# Substitutions in a nanobody designed against a Bacillaceae cupin

The target is a cupin from Bacillaceae: MKIYSFKQNTGKSIQKFNSQHVSIHPLLKPDEPFQIGYFYLEANSVLGMHPAMCDQLLMITSGSGWVRVEGEEKIVVEPGMAVFWEEGEMHESGSEDGMTAIVAEGSRLDPERYLPTN

The starting nanobody, numbered sequentially rather than by an antibody scheme: EVQLVESGGGVVQPGGSLRLSCAASGFTFSRHAMYWYRQAAGIERELIARISSHGTIDYVDSVKGRFTISRDNSENTMYLQMNSLRAEDTGLYYCAKRNRVDFLTATIIWGQGTLVTVSS

Structure prediction before any mutation:
């Protein structure tokens, strides 16, 4: 498991077209088809221990929660953090107070292309 | 059509070595994780080794230090170098690929298997 950041301070300010107070943080540019989903982790939720079905990038958008890999302790996650699991990694996630995230899944994701380590 | 073809099985004495190959076709090999499983008589197939598309390698404890998984993406081929073979390593050896169907759901594509017999 690797943890990356997409917080605004590592994003790109947009000045073209007379833009003001706008920035973008590129996330992924996969070369092959991939799927995107939106996770709703309610208060006191657990998505139980399972293998990643493919490369998986979980991008925290609101709330707070935790992630872990098999045999390791929980890591706290918050908005602007991205969690990467390679295909086959056993992992678990959850939230005490509620969390939302975007997940991208594909045969090969290369998150370090755009995302600095957290 | 995805196809996986194992080769290199045979009969070997305890302490001997074998090198298995898995020739893959019908998908972009370099972009997928690949797996070795084995099946001894009377038990379920067990995962023994994984190699990710990123080069991350994982083994079950029973084969660590004896088996080496590798891949050659230019030849669309995965390998398993098996050293210090033991009688309990006897079984059918399968290469495998996972196909994600949807979130939390995947299927497994199996090769036909290659037989390894370790006997004195």

All structures and binding effects described here are computed predictions, not measurements.

## Trial 1: S52D, R98A and D102R

Together, S52D, R98A and D102R are predicted to diminish binding, so the starting design stays. In that design, binder Ser52 and Asp102 hydrogen-bond to target Glu86 and Gln35, respectively, while binder Arg98 only grazes the surface. The variant cannot be placed reliably, but an aspartate beside target Glu86 could plausibly turn a hydrogen bond into charge repulsion.

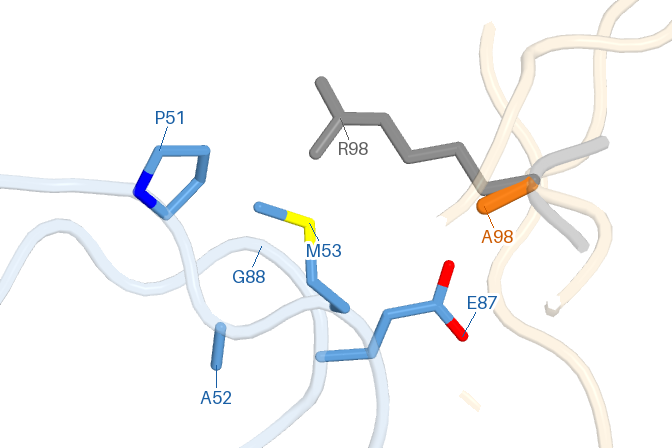
R98A is overlaid on the earlier pose near target Pro51 and Glu87, with the old side chain gray, the new one orange and target residues blue. The close-ups each come from a single predicted structure, whose polar contacts are dashed; a bond that most other predictions lack is treated as absent in the text.

## Trial 2: A33R, Y35H and A106I

A33R, Y35H and A106I bring a large predicted loss and are dropped. Binder Ala33 and Tyr35 originally rest against target Glu87, the tyrosine also hydrogen-bonding to it, and binder Ala106 meets target Met53. No dependable pose emerges. Arginine may be too bulky despite its complementary charge, or histidine too short to keep the bond.

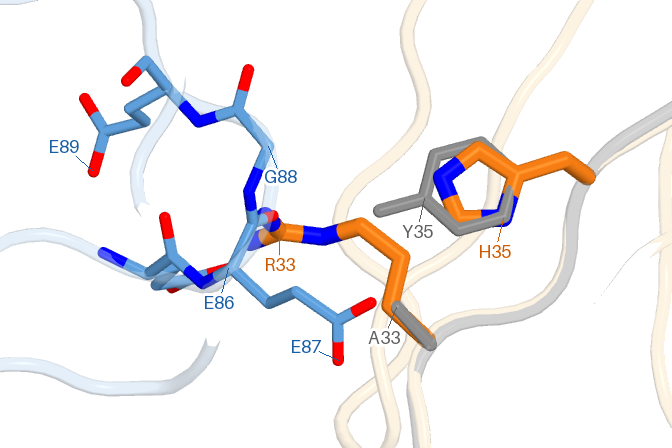
A33R and Y35H are overlaid on the earlier pose beside target Glu86 and Glu87.

## Trial 3: Y35R, S52N and R100S

With Y35R, S52N and R100S, predicted affinity is much lower, and none is kept. All three replace hydrogen-bonding side chains. Binder Arg100 has the broadest role, bonding to target Gln35, lying along Met53 and Cys54, and forming a salt bridge with Glu105. Serine probably cannot span that patch, though the variant's placement is uncertain.

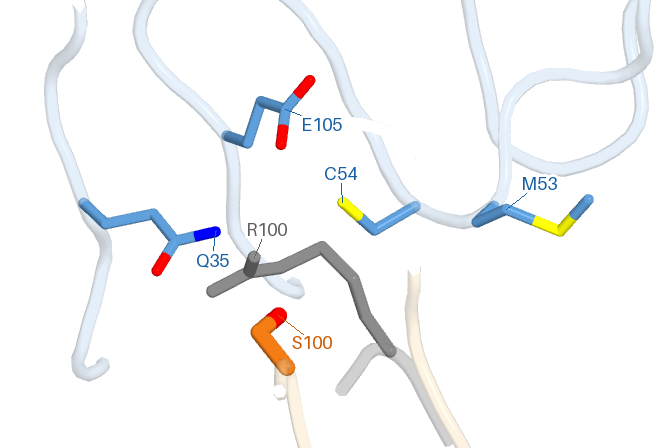
R100S is shown with target Gln35, Met53, Cys54 and Glu105.

## Trial 4: S53Y

S53Y alone is predicted to be very harmful and is discarded. Binder Ser53, in CDR2, hydrogen-bonds to target Arg108 through its own backbone. Tyrosine has the same backbone atoms, yet yields no trustworthy complex, suggesting that its ring crowds the site or reshapes the loop.

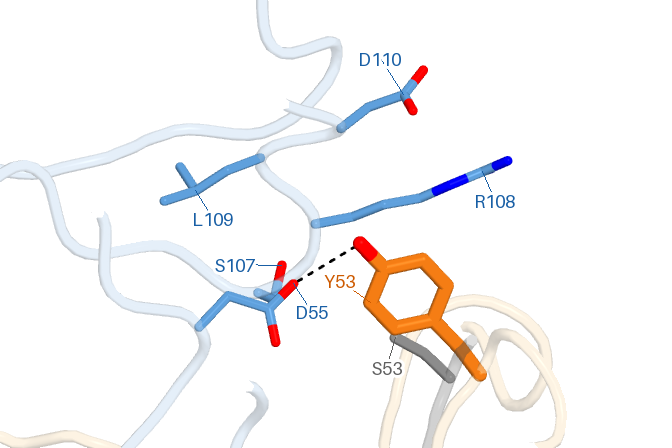
S53Y appears beside target Ser107, Arg108 and Leu109.

## Trial 5: T28Y, R100T and D102E

The variant with T28Y, R100T and D102E is expected to be a much weaker binder, so the starting design remains. Binder Thr28 had hydrogen-bonded to target Glu32, and binder Arg100 and Asp102 to target Gln35. Threonine cannot reproduce arginine's salt bridge to target Glu105, but with no reliable pose this is only one possible cause.

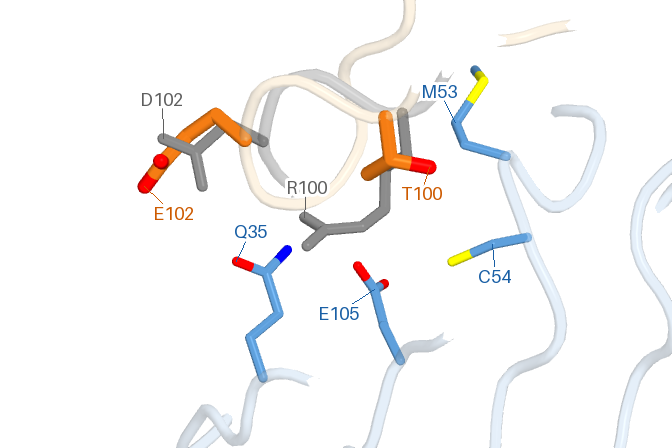
R100T and D102E are drawn with target Gln35 and Glu105.

## Trial 6: H54Y, R100Y and T105S

H54Y, R100Y and T105S are predicted to boost binding, and the variant becomes the best design so far. Like the histidine, binder Tyr54 hydrogen-bonds to target Asp55 and lies against Phe84, Glu86 and Arg108. It adds packing against target Asp55 and a bond to Arg108, and bonds to the backbone of Asp110 instead of Leu109.

In CDR3, Tyr100 still covers target Met53 and Cys54, but gives up Gln35 and exchanges the Glu105 salt bridge for a hydrogen bond. Binder position 105 stays peripheral, while binder Thr28 and His32 lose contacts. A ring tipped with a hydroxyl seems suited to both tyrosine sites, where nonpolar surface adjoins a carboxylate, although no substitution can be credited alone.

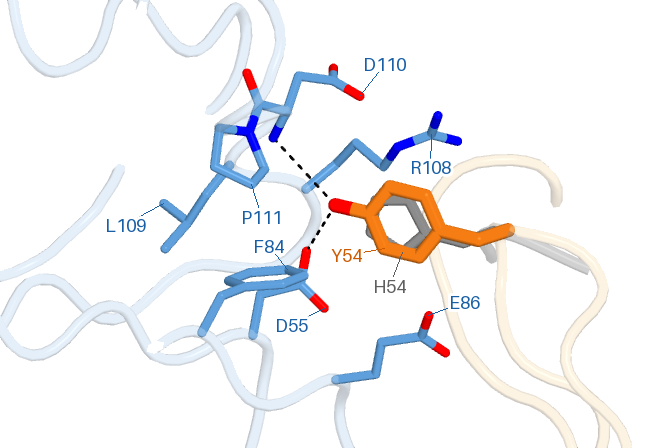
H54Y is shown among target Asp55, Phe84, Glu86, Arg108 and Asp110.

## Trial 7: Y100N, D102N and S105F

Y100N, D102N and S105F give a large predicted loss against the best design so far and are rejected. The model finds no convincing pose. Removing the binder's ring from target Met53, Cys54 and Glu105 may matter, as may altering a partner of target Gln35 or adding bulk at binder position 105.

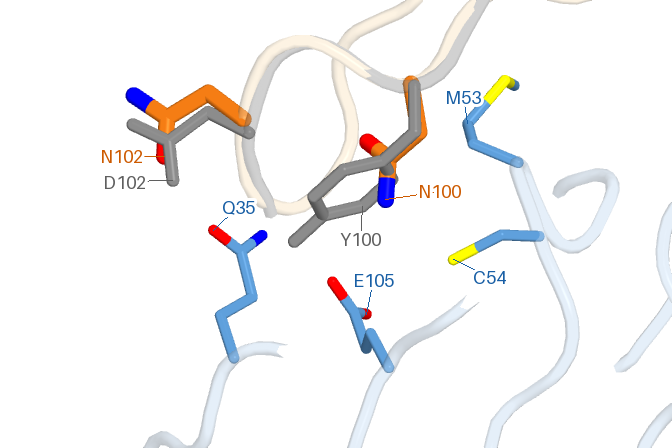
Y100N and D102N appear with target Gln35, Met53, Cys54 and Glu105.

## Trial 8: Y100W

Predicted affinity is lower with Y100W, so the binder keeps Tyr100. Tryptophan still touches target Cys54, but leaves Met53 and Glu105 for Phe34, Gln35 and Gly106. The hydrogen bond to target Glu105 disappears, suggesting that tyrosine's shape and hydroxyl count for more than aromatic size.

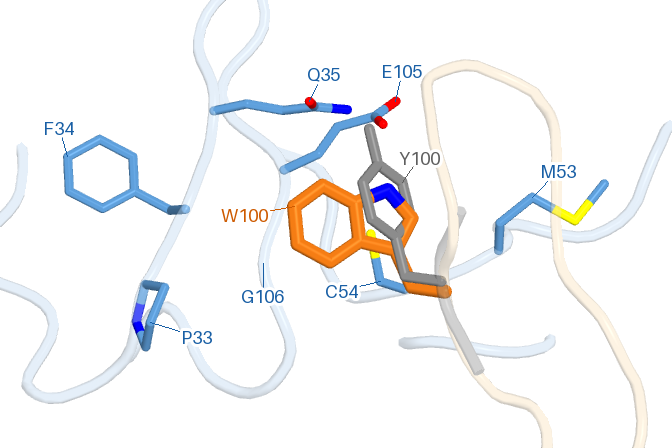
Y100W is drawn among target Phe34, Gln35, Cys54, Glu105 and Gly106.

## Trial 9: A106Y

A106Y is predicted to be harmless but no improvement, and is not adopted. Alanine and tyrosine both lean on target Met53. The ring finds no additional partner, so this binder position seems to have spare room without rewarding its use.

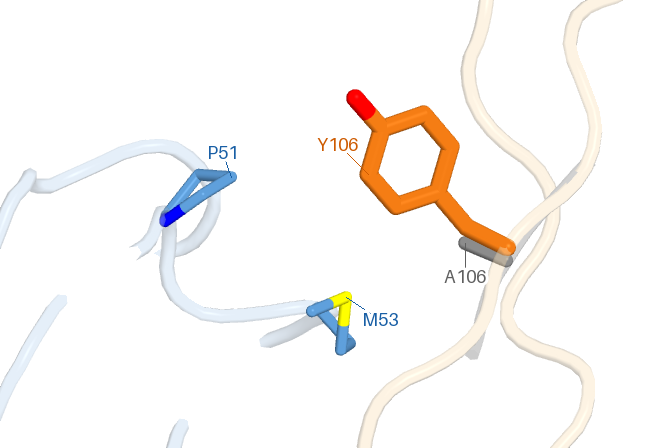
A106Y is shown near target Pro51 and Met53.

## Trial 10: R50D, T56N and F103Q

R50D, T56N and F103Q are predicted to diminish binding sharply and are set aside. Beforehand, binder Arg50 bonds to the backbone of target Glu87, and binder Thr56 to target Glu86. Binder Phe103 lies across the target's strands at Gln35, Ile36, Gly37, Val103 and Glu105. The new arrangement is unresolved, but both losing that ring and bringing aspartate toward the glutamates could be costly.

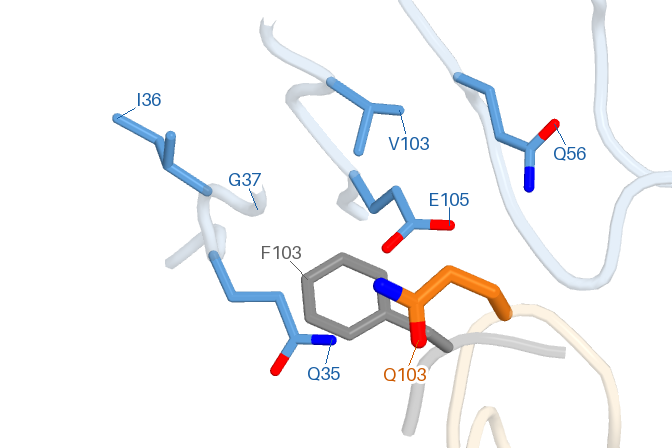
F103Q appears with target Gln35, Ile36, Gly37 and Val103.

## Trial 11: F103Y

F103Y leaves predicted affinity about the same, and binder Phe103 stays. Tyrosine preserves most of the packing and adds hydrogen bonds to target Gln35 and the backbone of Ile36 and Gly37. Elsewhere, binder Arg98 gains contact with target Pro51, and binder Arg31 loses a salt bridge to target Asp31. The new bonds may merely repay the cost of taking a hydroxyl out of water.

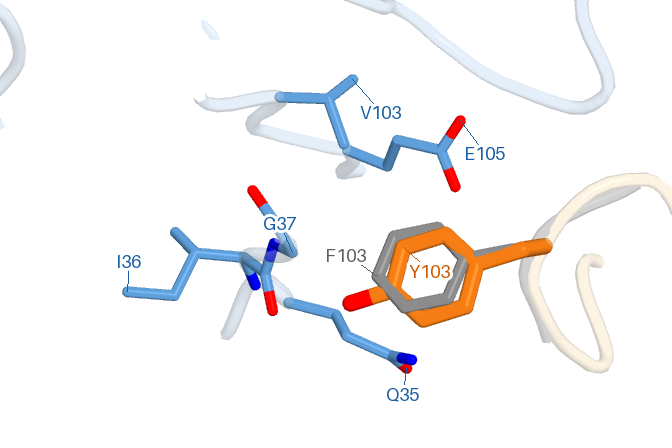
F103Y is drawn beside target Gln35, Ile36 and Gly37.

## Trial 12: R31F, S52D and F103W

Combining R31F, S52D and F103W is expected to make a far weaker binder, and none carries forward. Phenylalanine cannot maintain binder Arg31's salt bridges to target Asp31 and Glu32, and aspartate again replaces a partner of target Glu86. Tryptophan may also overfill the site of binder Phe103. These remain guesses, since the complex cannot be modelled with confidence.

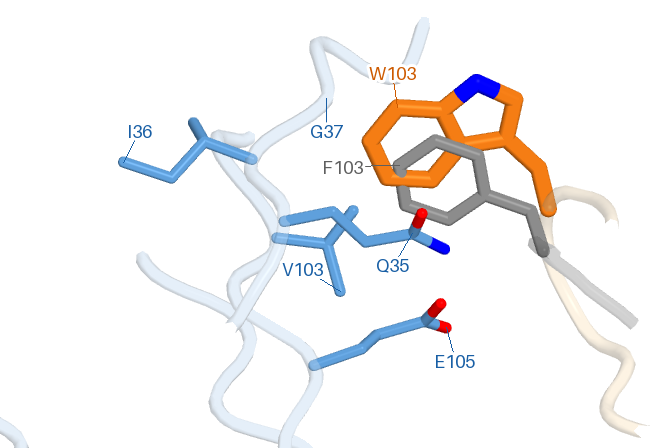
F103W is shown with target Gln35, Gly37, Val103 and Glu105.

## Trial 13: R98L

R98L produces a predicted gain and joins the best design so far. Arginine only brushed target Pro51, Ala52, Glu87 and Gly88, whereas leucine settles against Glu87. Hydrogen bonds also appear from the backbone of binder Ala33 to target Glu87, and from binder Arg31 to the backbone of target Arg108. Glutamate has a nonpolar stem as well as a charged tip, and leucine may fit against it better than the long, flexible arginine.

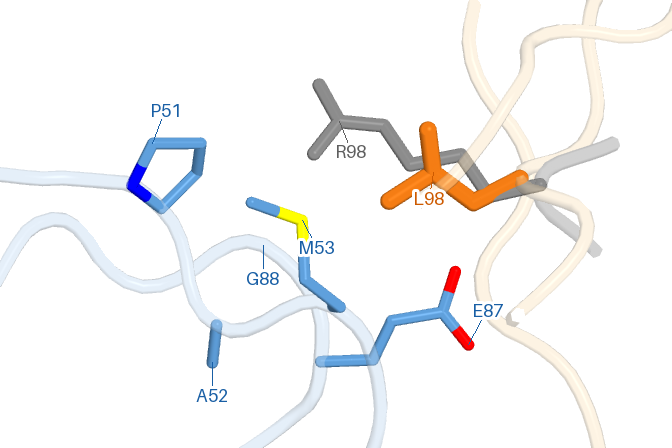
R98L appears among target Pro51, Met53, Glu87 and Gly88.

## Trial 14: R31N, A33F and S105I

R31N, A33F and S105I are predicted to be very harmful together and are dropped. Binder Asn31 bonds to target Glu32 but lacks arginine's bonds to target Ser107 and Arg108. Binder Phe33 touches target Glu86 and Glu87 without alanine's backbone bond, and binder Ile105 stays marginal. Binder Ser52 also loses its bond to target Glu86, and binder Arg50 its contact with target Gly88, perhaps because the new ring displaces CDR2.

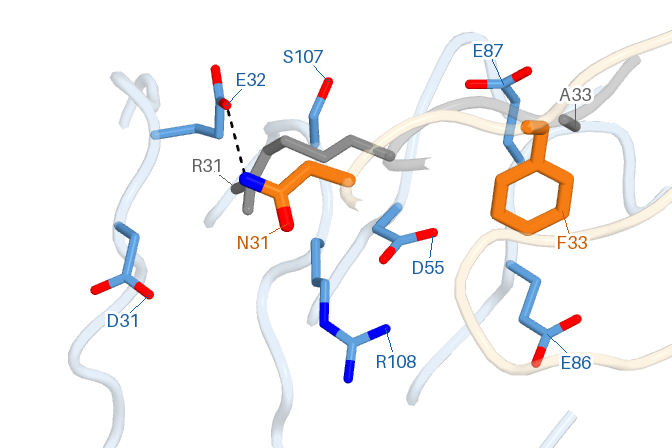
R31N and A33F are drawn with target Glu32, Glu86, Glu87 and Arg108.

## Trial 15: R31Y, Y54G and L104Q

With R31Y, Y54G and L104Q, predicted affinity is lower, and the set is rejected. Binder Tyr31 keeps arginine's packing but not its hydrogen bonds. Glycine at binder position 54 vacates the site around target Asp55 and Phe84, and binder Gln104 loses leucine's contact with target His50. Backbone bonds from binder Ala33 and Ser53 also vanish, so the cost may be spread across all three loops.

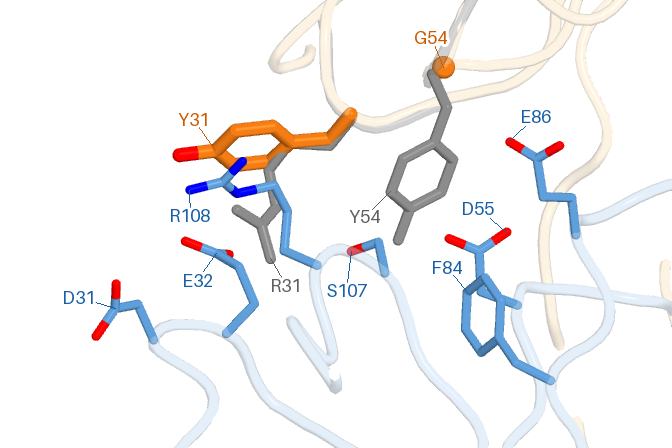
Y54G and R31Y are shown with target Glu32, Asp55, Phe84 and Arg108.

## Trial 16: S53A, S105T and A106V

S53A, S105T and A106V cause a large predicted loss and are not kept. Binder Ala53 retains its backbone bond to target Arg108, and binder Thr105 and Val106 meet target Met53 much as their predecessors did. Binder Arg31 gains a salt bridge to target Asp31, but loses its bond to the backbone of target Arg108 and approaches that residue's positive charge. Repulsion may contribute, but contacts at the substituted positions do not explain the result.

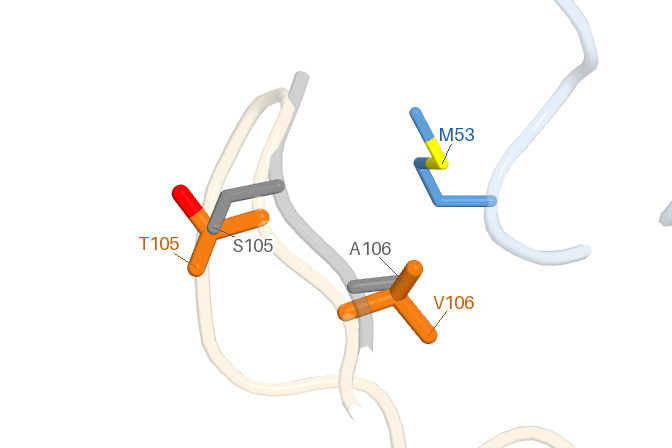
A106V and S105T appear beside target Met53.

## Trial 17: I57K, D58T and D102G

I57K, D58T and D102G are predicted to be helpful, and all are kept. Binder positions 57 and 58 make no lasting target contact before or after. Binder Gly102 gives up aspartate's hydrogen bond to target Gln35, which binder Tyr100 now engages, while binder Arg31 loses its bond to the backbone of target Arg108. Removing two negative charges and adding a positive one may suit this acidic surface, but the individual contributions are unknown.

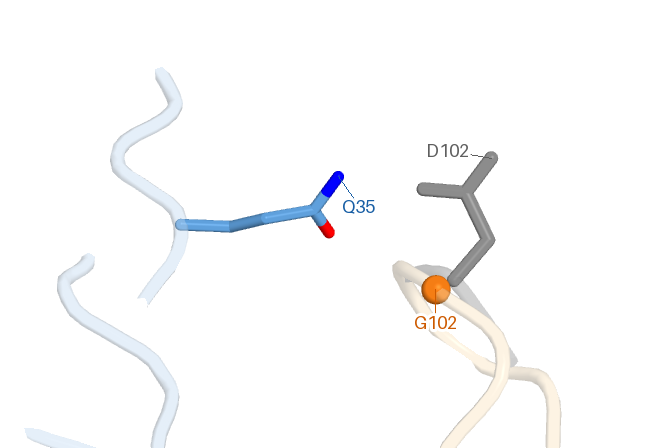
D102G is shown with target Gln35.

## The final design and what the target favors

The best design overall carries H54Y, I57K, D58T, R98L, R100Y, D102G and T105S. Its interface is modelled confidently, and its predicted affinity is far higher than the starting design's.

Final sequence: EVQLVESGGGVVQPGGSLRLSCAASGFTFSRHAMYWYRQAAGIERELIARISSYGTKTYVDSVKGRFTISRDNSENTMYLQMNSLRAEDTGLYYCAKLNYVGFLSATIIWGQGTLVTVSS

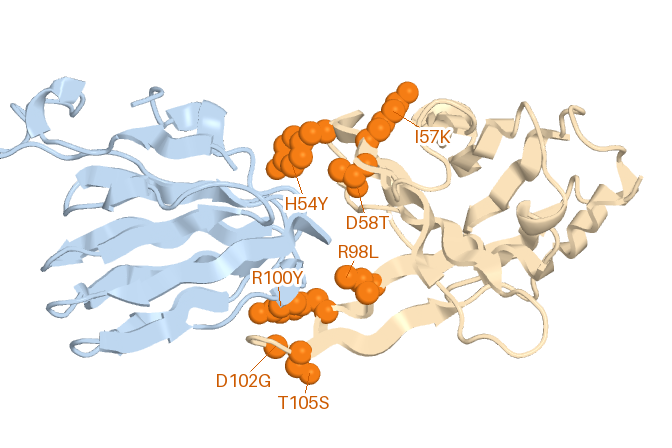
The final complex shows the target in pale blue and the binder in pale orange, with side chains that differ from the start as orange spheres.

The predictions favor three aromatic anchors on the binder. Tyr54 packs against target Phe84 while bonding to Asp55, and Tyr100 covers target Met53 and Cys54 while bonding to Gln35 and Glu105. At binder position 103, phenylalanine and tyrosine serve about equally against the target's strands.

Around target Glu86 and Glu87, the favored binder offers hydrogen-bond donors in Tyr35, Arg50, Ser52 and Thr56, with close packing from Ala33 and Leu98. Binder Arg31 pairs with target Glu32, and nonpolar binder residues Leu104 and Ala106 meet target His50 and Met53.

The clearest things to avoid in the binder are tyrosine at position 53 and tryptophan at 100, each predicted to diminish binding on its own. Combined substitutions argue more tentatively against acidic residues facing the target's glutamates, bulk at binder position 33, and shrinking the anchors. Extra size or extra hydrogen bonds alone do not guarantee a predicted gain.